# Mutating a minibinder against a Penicillium AA1-like domain

A protein surface built from strands and loops poses a mixed chemical problem. Its nonpolar groups favor shelter from water, while its polar groups need new partners wherever a binder displaces that water. Here the surface belongs to an AA1-like domain-containing protein from Penicillium, and the binder is a 64-residue miniprotein. All complexes are modeled, so both structures and binding outcomes are predictions, not measurements.

Target sequence: MKFLGIIQFLSIASALASSHRRAQPLEIQGLSANQYSNITLSTLHFTVHDPSTDVTDDCNVSWNTSSINQPGLAPRKCLRGQFEFGFRYGIGNIENFTLVVQQVNGSAQGSSVVTAYRRNPDWICLQNPVQGVKERCVWNGTLSINV

Starting binder: MDFDLSKFKLIEEDDNTRVYAFEDDEGGILLLAVEDGDEVNVYQFLPPASRSEADDFIEYLRSR

The two are predicted to dock like this:
């Protein structure tokens, strides 16, 4: 007699694609961010180095500390024009954000969460670390961004 | 961006460019504000820059 009940299922072919590509991560060095005292200014800086090409760039941004004027995902060029960067969800405070870095006219792109919370002790934030600075966060060492 | 340059010290000026420094108590430069026409760009230094290092950075900006 007739079989009723058609169950269509997709066979998930396990593509055991062995990745034999070796993309070297981008190296983010000197990552720091500051909120200044007595001026309504915040800043962030890092250098990016691509070990595969030995290209280096310097990336800077400043903004009014109010959340309305914070930098967002729209990319901004680094000083040498080799890379650009942005903040996936904005940078509402310097303690927590997602950094996106990408190569200008190329395919290298990656992101990293930068946070002072929980089990990521590498983003160290201090209150009033020196006169003129209300809060400073510094990445301990090199931040690797997989591309 | 509107922020208060009166807390900065003018350190260099030519026909189209002004450079201001925001310094710590020891004279180390925490920030350079580079005014070029109607645009102002602000750069941080960590550790604070000496005047010589700031001058080198200004020259780098000019040459890029």
């Amino acid at each position: 007699m007739k079989f009723l009940g058609i169950i269509q299922f997709l066979s998930i072919a396990s593509a055991l694609a062995s990745s034999h590509r070796r993309a070297q991560p981008l190296e983010i060095q000197g990552l720091s961010a500051n909120q200044y005292s007595n001026i309504t200014l915040s800043t962030l800086h890092f250098t990016v180095h691509d070990p595969s090409t030995d290209v280096t760039d310097d990336c800077n941004v400043s903004w009014n500390t109010s959340s309305i004027n914070q930098p967002g995902l729209a990319p901004r060029k680094c000083l040498r024009g080799q890379f650009e960067f942005g903040f996936r969800y904005g940078i509402g405070n310097i303690e927590n954000f997602t950094l996106v870095v990408q190569q200008v006219n190329g395919s290298a792109q990656g992101s990293s969460v930068v946070t002072a919370y929980r089990r990521n002790p590498d983003w160290i934030c201090l209150q009033n670390p020196v006169q003129g600075v209300k809060e400073r966060c510094v990445w301990n060492g090199t931040l690797s961004i997989n591309v | 961006m509107d922020f208060d340059l009166s807390k900065f010290k003018l350190i260099e000026e030519d026909d189209n460019t002004r450079v201001y420094a925001f310094e710590d108590d020891e004279g180390g430069i925490l920030l350079l504000a580079v005014e070029d026409g109607d645009e102002v760009n602000v750069y941080q230094f960590l550790p604070p820059a000496s005047r010589s290092e700031a001058d080198d950075f200004i020259e780098y900006l000019r040459s890029r």

Each round mutates the reference, meaning the best binder so far, and is judged against it.

## Round 1: F22R

Phe22, on the binder's second strand, packs against target Tyr36 and Ile39. When introduced into this binder, F22R is predicted to impair binding severely. The variant has no reliable docked position, probably because a flexible, charged side chain replaces a ring suited to these largely nonpolar neighbors. Phe22 stays.

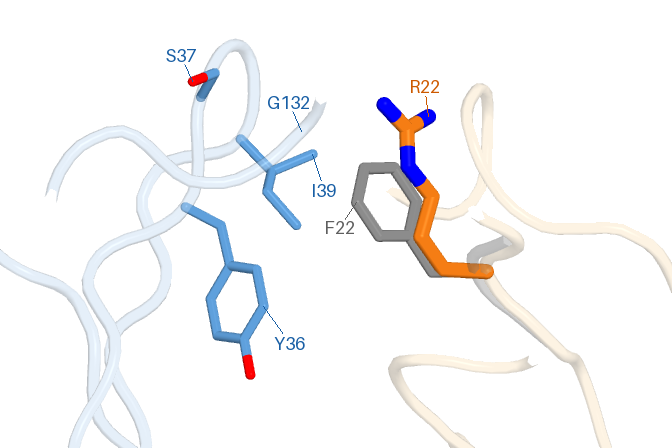
F22R overlaid on the earlier pose near target Tyr36, Ser37, Ile39 and Gly132, with the old side chain gray, the new one orange and target residues blue. Each close-up shows one of several predicted models, with close polar atoms joined by dashes; a bond that most other predictions lack is treated as absent in the text.

## Round 2: P47E

Pro47 lies in a binder loop and makes no steady target contact. In the model, P47E appears to impair binding and is discarded. The complex becomes uncertain, which direct contacts do not explain. Proline may help hold the loop in shape.

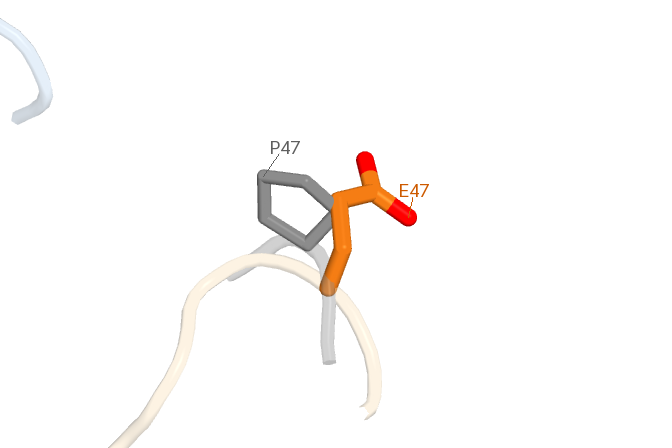
P47E, with no target residue close enough to draw.

## Round 3: L31I/L46D/S50T

Binder Leu31, on the third strand, packs against target Tyr36. In a binder loop, Leu46 rests on target Arg136, while Ser50 has no steady partner. Following L31I/L46D/S50T, predicted binding is reduced, and the set is dropped. No dependable pose emerges. Altered branching at position 31 or charge at 46 could disturb packing, but this round cannot separate them.

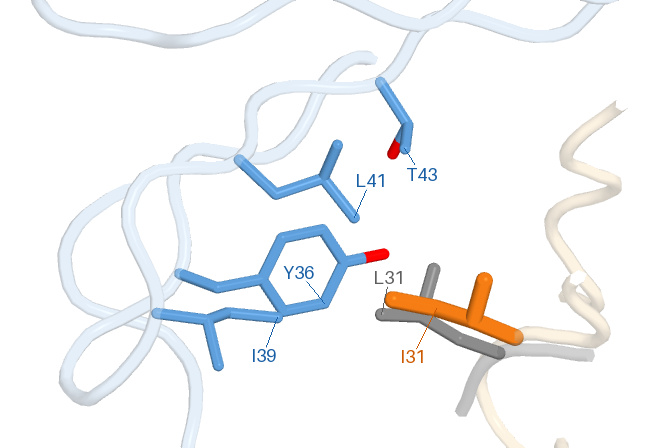
L31I near target Tyr36, Ile39, Leu41 and Thr43.

## Round 4: F3I/N16D/Q44R

In the binder's loops, Phe3 packs on target Leu41 and Asn16 has no steady contact. Binder Gln44, on the fourth strand, hydrogen-bonds to target Ser32, Asn34 and Thr43 and packs along Thr43, Leu44 and His45. In our computational screen, F3I/N16D/Q44R is predicted to weaken binding greatly and is rejected. The model cannot place the variant with confidence. Losing the glutamine's hydrogen bonds is a plausible cause, though the other mutations may contribute.

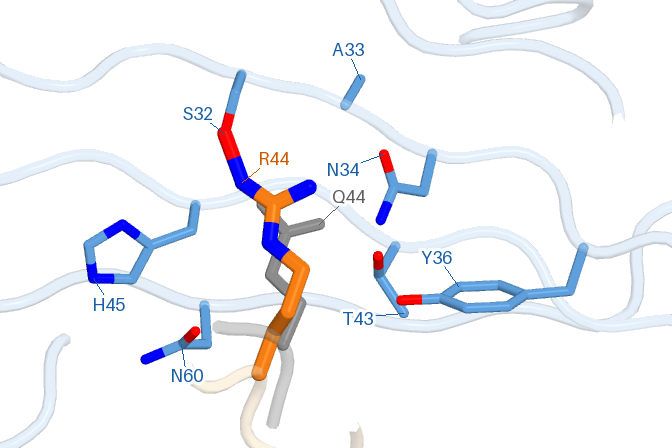
Q44R near target Ser32, Asn34, Thr43 and His45.

## Round 5: Q44Y

This round changes only binder Gln44, the partner of target Ser32, Asn34 and Thr43. When Q44Y is introduced, the modeled complex is much weaker, with no settled pose. A glutamine amide both donates and accepts hydrogen bonds, and a bulky, rigid phenol probably cannot match its geometry here. Gln44 is retained.

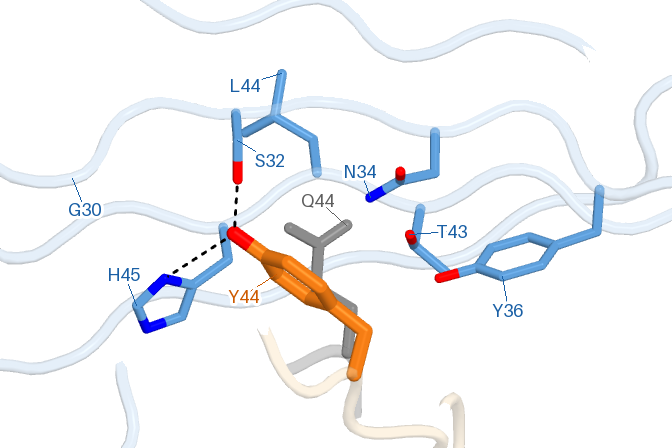
Q44Y near target Ser32, Asn34, Thr43 and His45.

## Round 6: M1D/F3V/N16G

All of these positions lie in binder loops. Met1 packs on target Trp63, Phe3 on target Leu41, and Asn16 has no steady partner. Computationally, the binder carrying M1D/F3V/N16G binds favorably compared with the reference and replaces it. Binder Asp1 packs on target Asn64 and hydrogen-bonds to Ser67, Val3 only grazes target Leu41, and Gly16 stays out of contact. The new polar contact may help, but no single mutation can be credited.

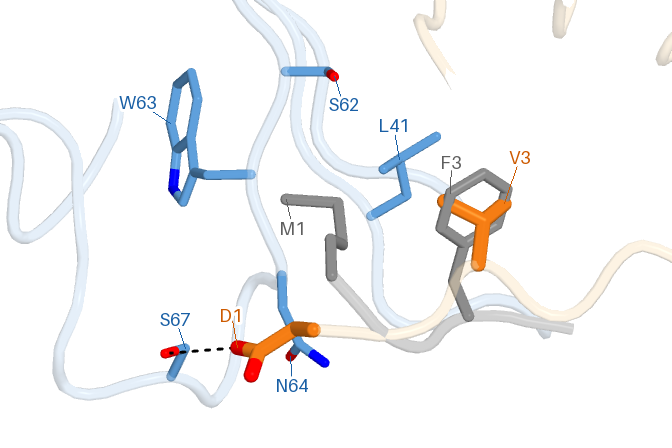
M1D and F3V near target Leu41, Trp63, Asn64 and Ser67.

## Round 7: S50T

Ser50 sits in a binder loop without a steady target contact. When introduced into this binder, S50T has essentially no effect on predicted binding and is not adopted. Thr50 also lacks a partner, although binder Tyr43 gains packing on target Leu79. An added methyl group away from the interface seems to matter little.

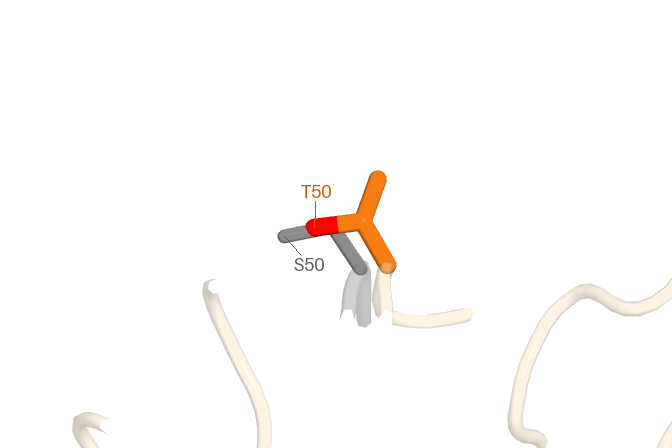
S50T, with no target residue close enough to draw.

## Round 8: L46D

Binder Leu46 packs against target Arg136. On its own, L46D appears to impair modeled binding sharply and is rejected. Aspartate might be expected to pair with arginine, yet no reliable complex forms. The leucine may instead cover nonpolar parts of the surface, where a carboxylate would be costly to strip of water. This mutation could also account for the loss in round 3.

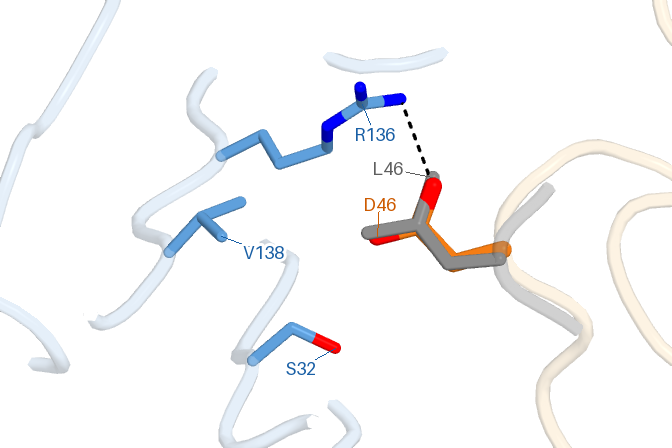
L46D near target Ser32, Arg136 and Val138.

## Round 9: L46Q

The same binder leucine, resting on target Arg136, now becomes a neutral amide. Following L46Q, predicted binding is greatly reduced, and Leu46 stays. The pose is again uncertain. Since glutamine is uncharged, polarity in general seems a likelier problem here than negative charge alone.

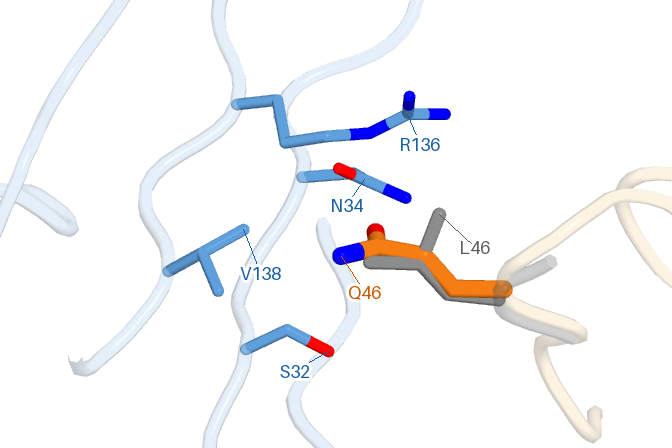
L46Q near target Ser32, Asn34, Arg136 and Val138.

## Round 10: D1N/F8V/Q44L

Binder Asp1 contacts target Asn64 and Ser67, and the binder's loop residue Phe8 packs on target Ile39. Binder Gln44 hydrogen-bonds to target Ser32, Asn34, Thr43 and the Leu44 backbone. In our screen, D1N/F8V/Q44L is predicted to weaken binding substantially and is dropped. No trustworthy pose results. Leucine cannot supply the amide's hydrogen bonds, consistent with the earlier changes at position 44, but the smaller Val8 or neutral Asn1 may share responsibility.

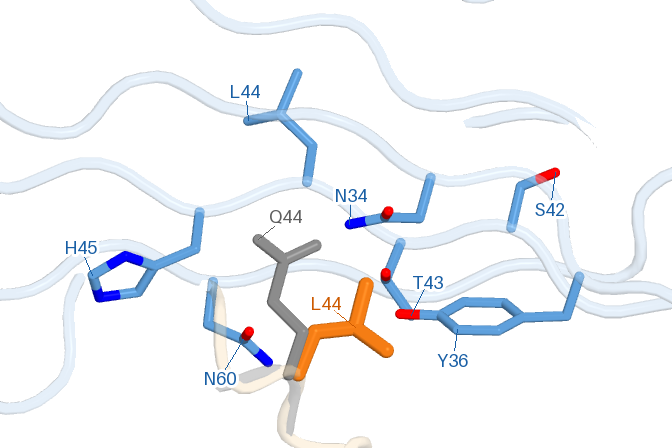
Q44L overlaid on the earlier pose near target Asn34, Thr43, Leu44 and His45.

## Round 11: D24N

Asp24, on the binder's second strand, has no steady target contact. When D24N is introduced, the predicted complex is tighter, and the variant becomes the reference. Binder Asn24 packs on target Gln131 and hydrogen-bonds to its backbone, plausibly because an amide can donate a hydrogen bond where a carboxylate cannot.

Other contacts shift too. Binder Asp25 gains a backbone hydrogen bond to target Gln131, binder Leu30 gains packing on Tyr36, and binder Phe22 trades Gly132 for Asn38. Binder Asp1 loses its contacts with target Asn64 and Ser67, suggesting that they are dispensable.

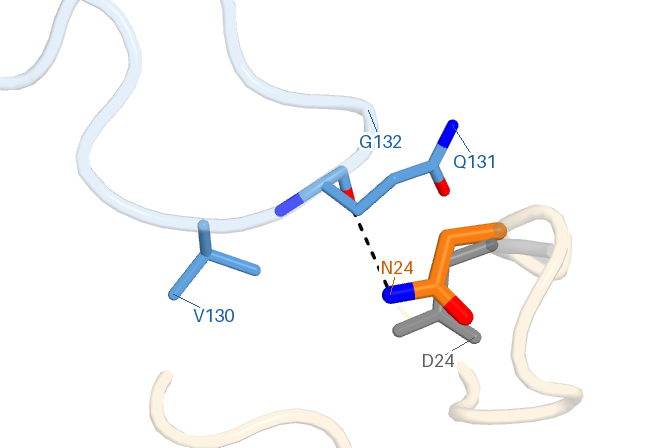
D24N near target Val130, Gln131 and Gly132, with the old binder overlaid on the new pose.

## Round 12: L30V

Leu30, on the binder's third strand, packs against target Tyr36, Gly132 and Val133. Computationally, the binder carrying L30V binds very unfavorably compared with the reference and is discarded. It has no well-defined pose. Valine is shorter and branches nearer the backbone, so it may fail to bridge the target's strand and loop.

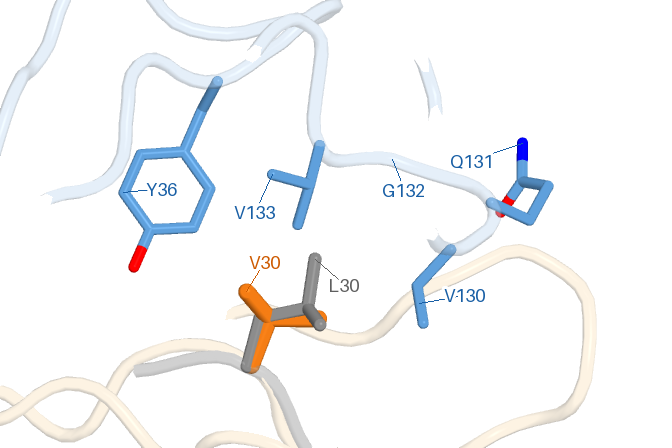
L30V overlaid on the earlier pose near target Tyr36, Gly132 and Val133.

## Round 13: D25Y

Asp25, in a binder loop, packs on target Gln131 and hydrogen-bonds to it through both backbone and side chain. When introduced into this binder, D25Y is predicted to impair binding and is not kept. Tyr25 preserves the packing and backbone bond but loses the side-chain bond. Binder Asn24 also loses its bond to Gln131, and binder Phe22 and Leu30 lose packing on target Asn38 and Val133, respectively. New packing of binder Gln44 on target Leu44 and binder Phe57 on target Leu79 apparently does not compensate.

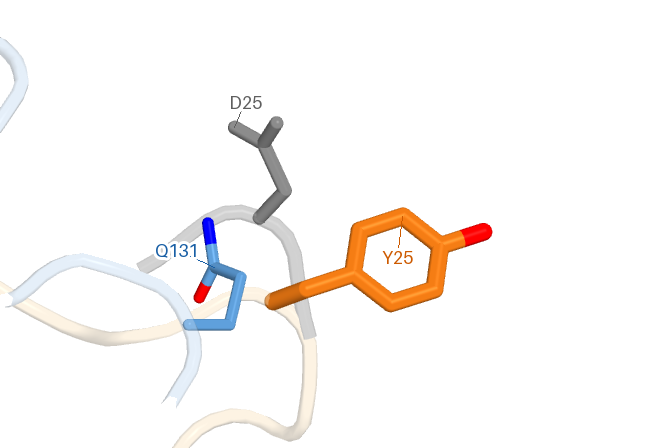
D25Y beside target Gln131.

## Round 14: L30I

Binder Leu30, which spans target Tyr36, Gly132 and Val133, is exchanged for its isomer. L30I appears to impair computed binding severely, so leucine remains. The variant cannot be docked reliably. Isoleucine matches leucine in size but shares valine's branching at the beta carbon, which suggests that shape matters here beyond hydrophobicity.

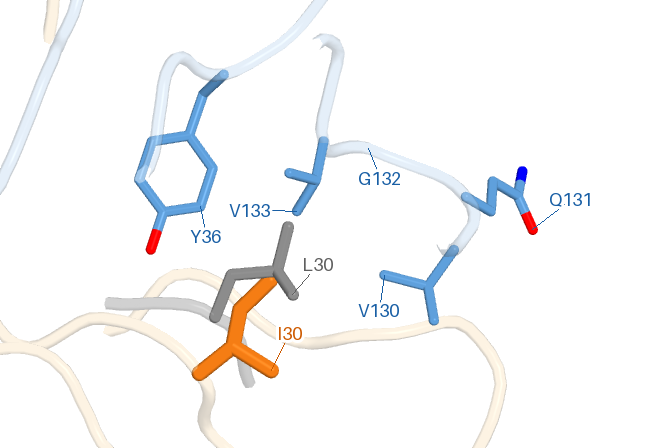
L30I near target Tyr36, Gly132 and Val133.

## Round 15: L46A

In the current reference, binder Leu46 packs on target Val130 and Arg136. Following L46A, predicted binding is enhanced, and the mutation is carried forward. Ala46 keeps only the Arg136 contact, and binder Gln44 loses its hydrogen bond to target Asn34, so the contacts do not explain the gain. Taken with the aspartate and glutamine variants, the result suggests that this position prefers a nonpolar side chain but needs little bulk.

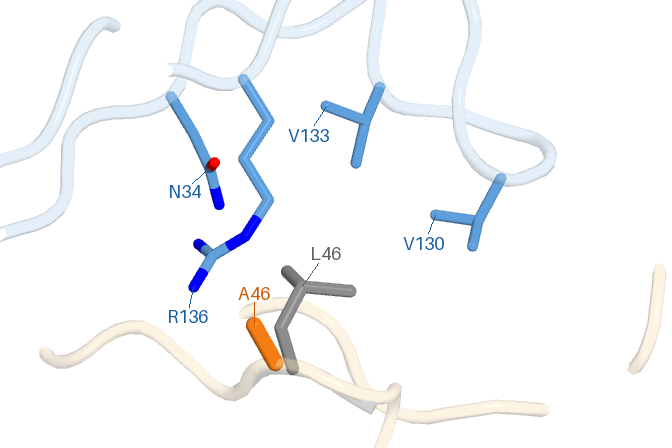
L46A near target Asn34, Val130, Val133 and Arg136.

## Round 16: V42F/Y43R/L61E

On the binder's fourth strand, Val42 packs on target Ser62, and Tyr43 on target Asn60 and Leu79. Leu61, in the binder's helix, only brushes Leu79. In our screen, V42F/Y43R/L61E is predicted to weaken binding markedly and is rejected. Phe42 still packs on Ser62 and Glu61 still brushes Leu79, but Arg43 makes only glancing contact with target Asp58 and Asn60.

Binder Gln44 loses packing on target Thr43, while binder Tyr60 and Arg64 lose hydrogen bonds to target Asp58 and the Leu79 backbone, respectively. Binder Phe22 and Leu31 gain packing on target Tyr36 and Thr43. The combined changes probably unsettle the strand and helix, with no single cause identifiable.

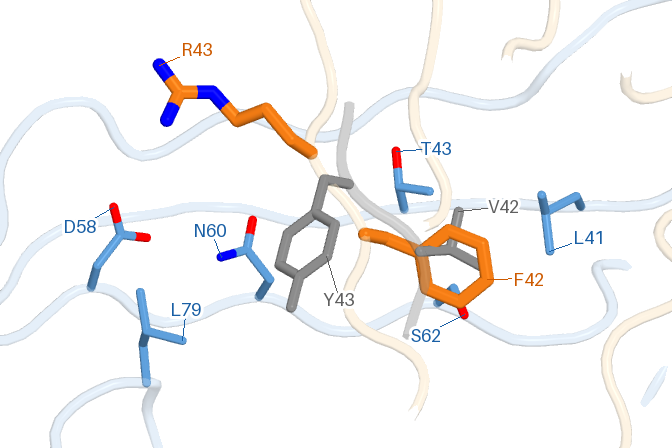
V42F and Y43R near target Asp58, Asn60, Ser62 and Leu79.

## Round 17: F57K

Phe57, in the binder's helix, packed on target Leu79 at the start but has no steady contact in the current reference. When F57K is introduced, the modeled complex is tighter, making this the new reference. Lys57 forms a salt bridge with target Asp58. The likely benefit is that a long, positive side chain reaches an acidic partner that the ring could not use.

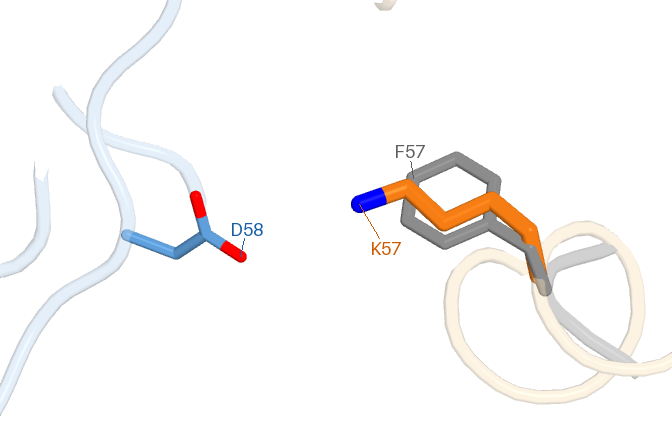
F57K beside target Asp58.

## Round 18: D4N/F22I/D25N

Asp4, in a binder loop, grazes target Ile39. Binder Phe22 packs on target Asn38 and Ile39, and binder Asp25 hydrogen-bonds to target Gln131. Computationally, the binder carrying D4N/F22I/D25N binds far less favorably than the reference and is dropped. Its placement is uncertain. Earlier single mutations suggest that positions 22 and 25 are both sensitive, but their contributions and that of D4N cannot be separated here.

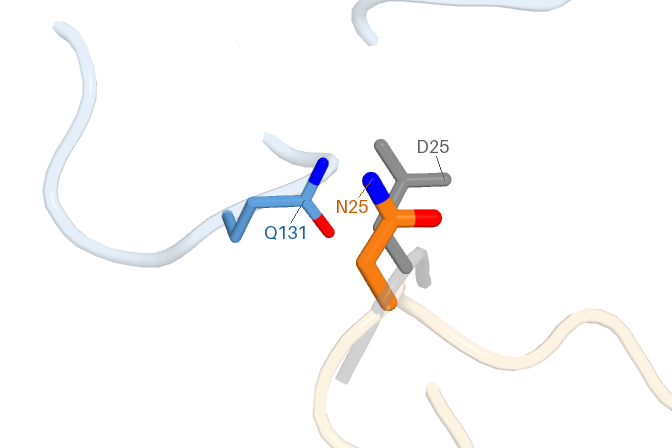
D25N beside target Gln131.

## Round 19: V3I/E26S/K57N

In the binder's loops, Val3 has no steady contact and Glu26 lightly touches target Gln131. Binder Lys57 pairs with target Asp58. When introduced into this binder, V3I/E26S/K57N is predicted to impair binding strongly and is discarded. Ile3 skims target Leu41 and Ser62, and Ser26 hydrogen-bonds to Gln131 through backbone and side chain. Asn57 loses the salt bridge and only grazes target Ile7, while binder Pro48 loses packing on target Val130. The missing salt bridge is a plausible cause, though not an isolated one.

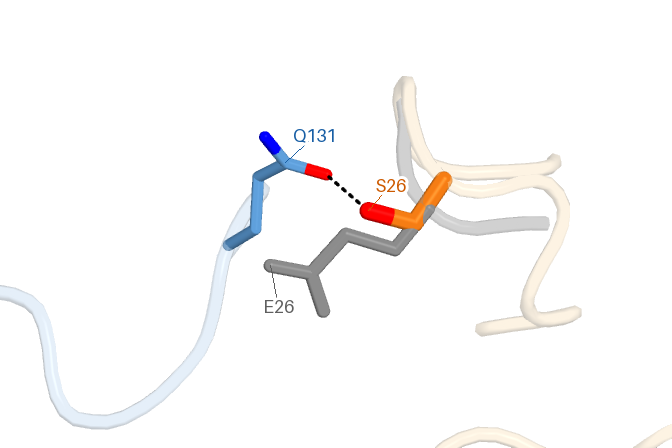
E26S beside target Gln131.

## The resulting binder

The best design is the round 17 reference, carrying M1D/F3V/N16G/D24N/L46A/F57K. Its predicted binding is far better than that of the starting binder, and its interface is modeled with confidence.

Final sequence: DDVDLSKFKLIEEDDGTRVYAFENDEGGILLLAVEDGDEVNVYQFAPPASRSEADDKIEYLRSR

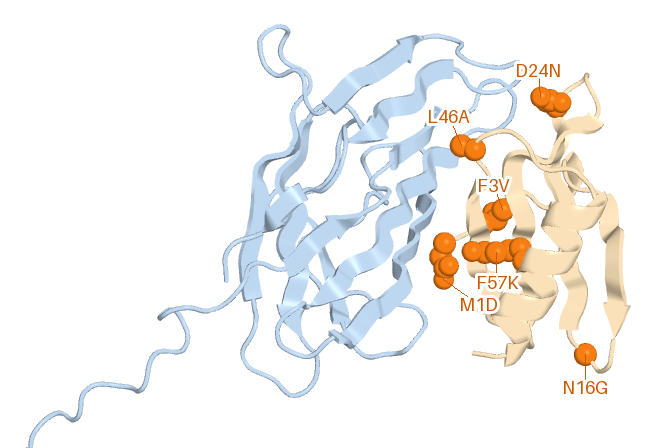
The final complex, with the target pale blue, the binder pale orange and side chains that differ from the start shown as orange spheres.

## What this target asks of a binder

The predictions favor well-fitted nonpolar side chains around target Tyr36 and Ile39. Binder Phe22 covers target Asn38 and Ile39, supported by binder Lys7 and Phe8. Binder Leu30 spans target Tyr36, Gly132 and Val133, with binder Leu31 also on Tyr36. Arginine at position 22 and beta-branched residues at 30 are disfavored.

At polar sites, the predictions favor matched partners: binder Gln44 for target Ser32 and Thr43, binder Asn24 and Asp25 for target Gln131, and binder Lys57 for target Asp58. Tyrosine is a poor substitute at 25 or 44, and every variant that replaces Gln44 fares much worse in the models.

Beside target Arg136, they favor a small nonpolar residue at binder position 46, avoiding aspartate and glutamine, and they favor keeping the neighboring Pro47. Binder Val42 and Tyr43 on target Ser62 and Asn60, binder Pro48 on target Val130, and binder Tyr60 and Leu61 on target Leu79 complete the modeled interface, although none of these is tested alone.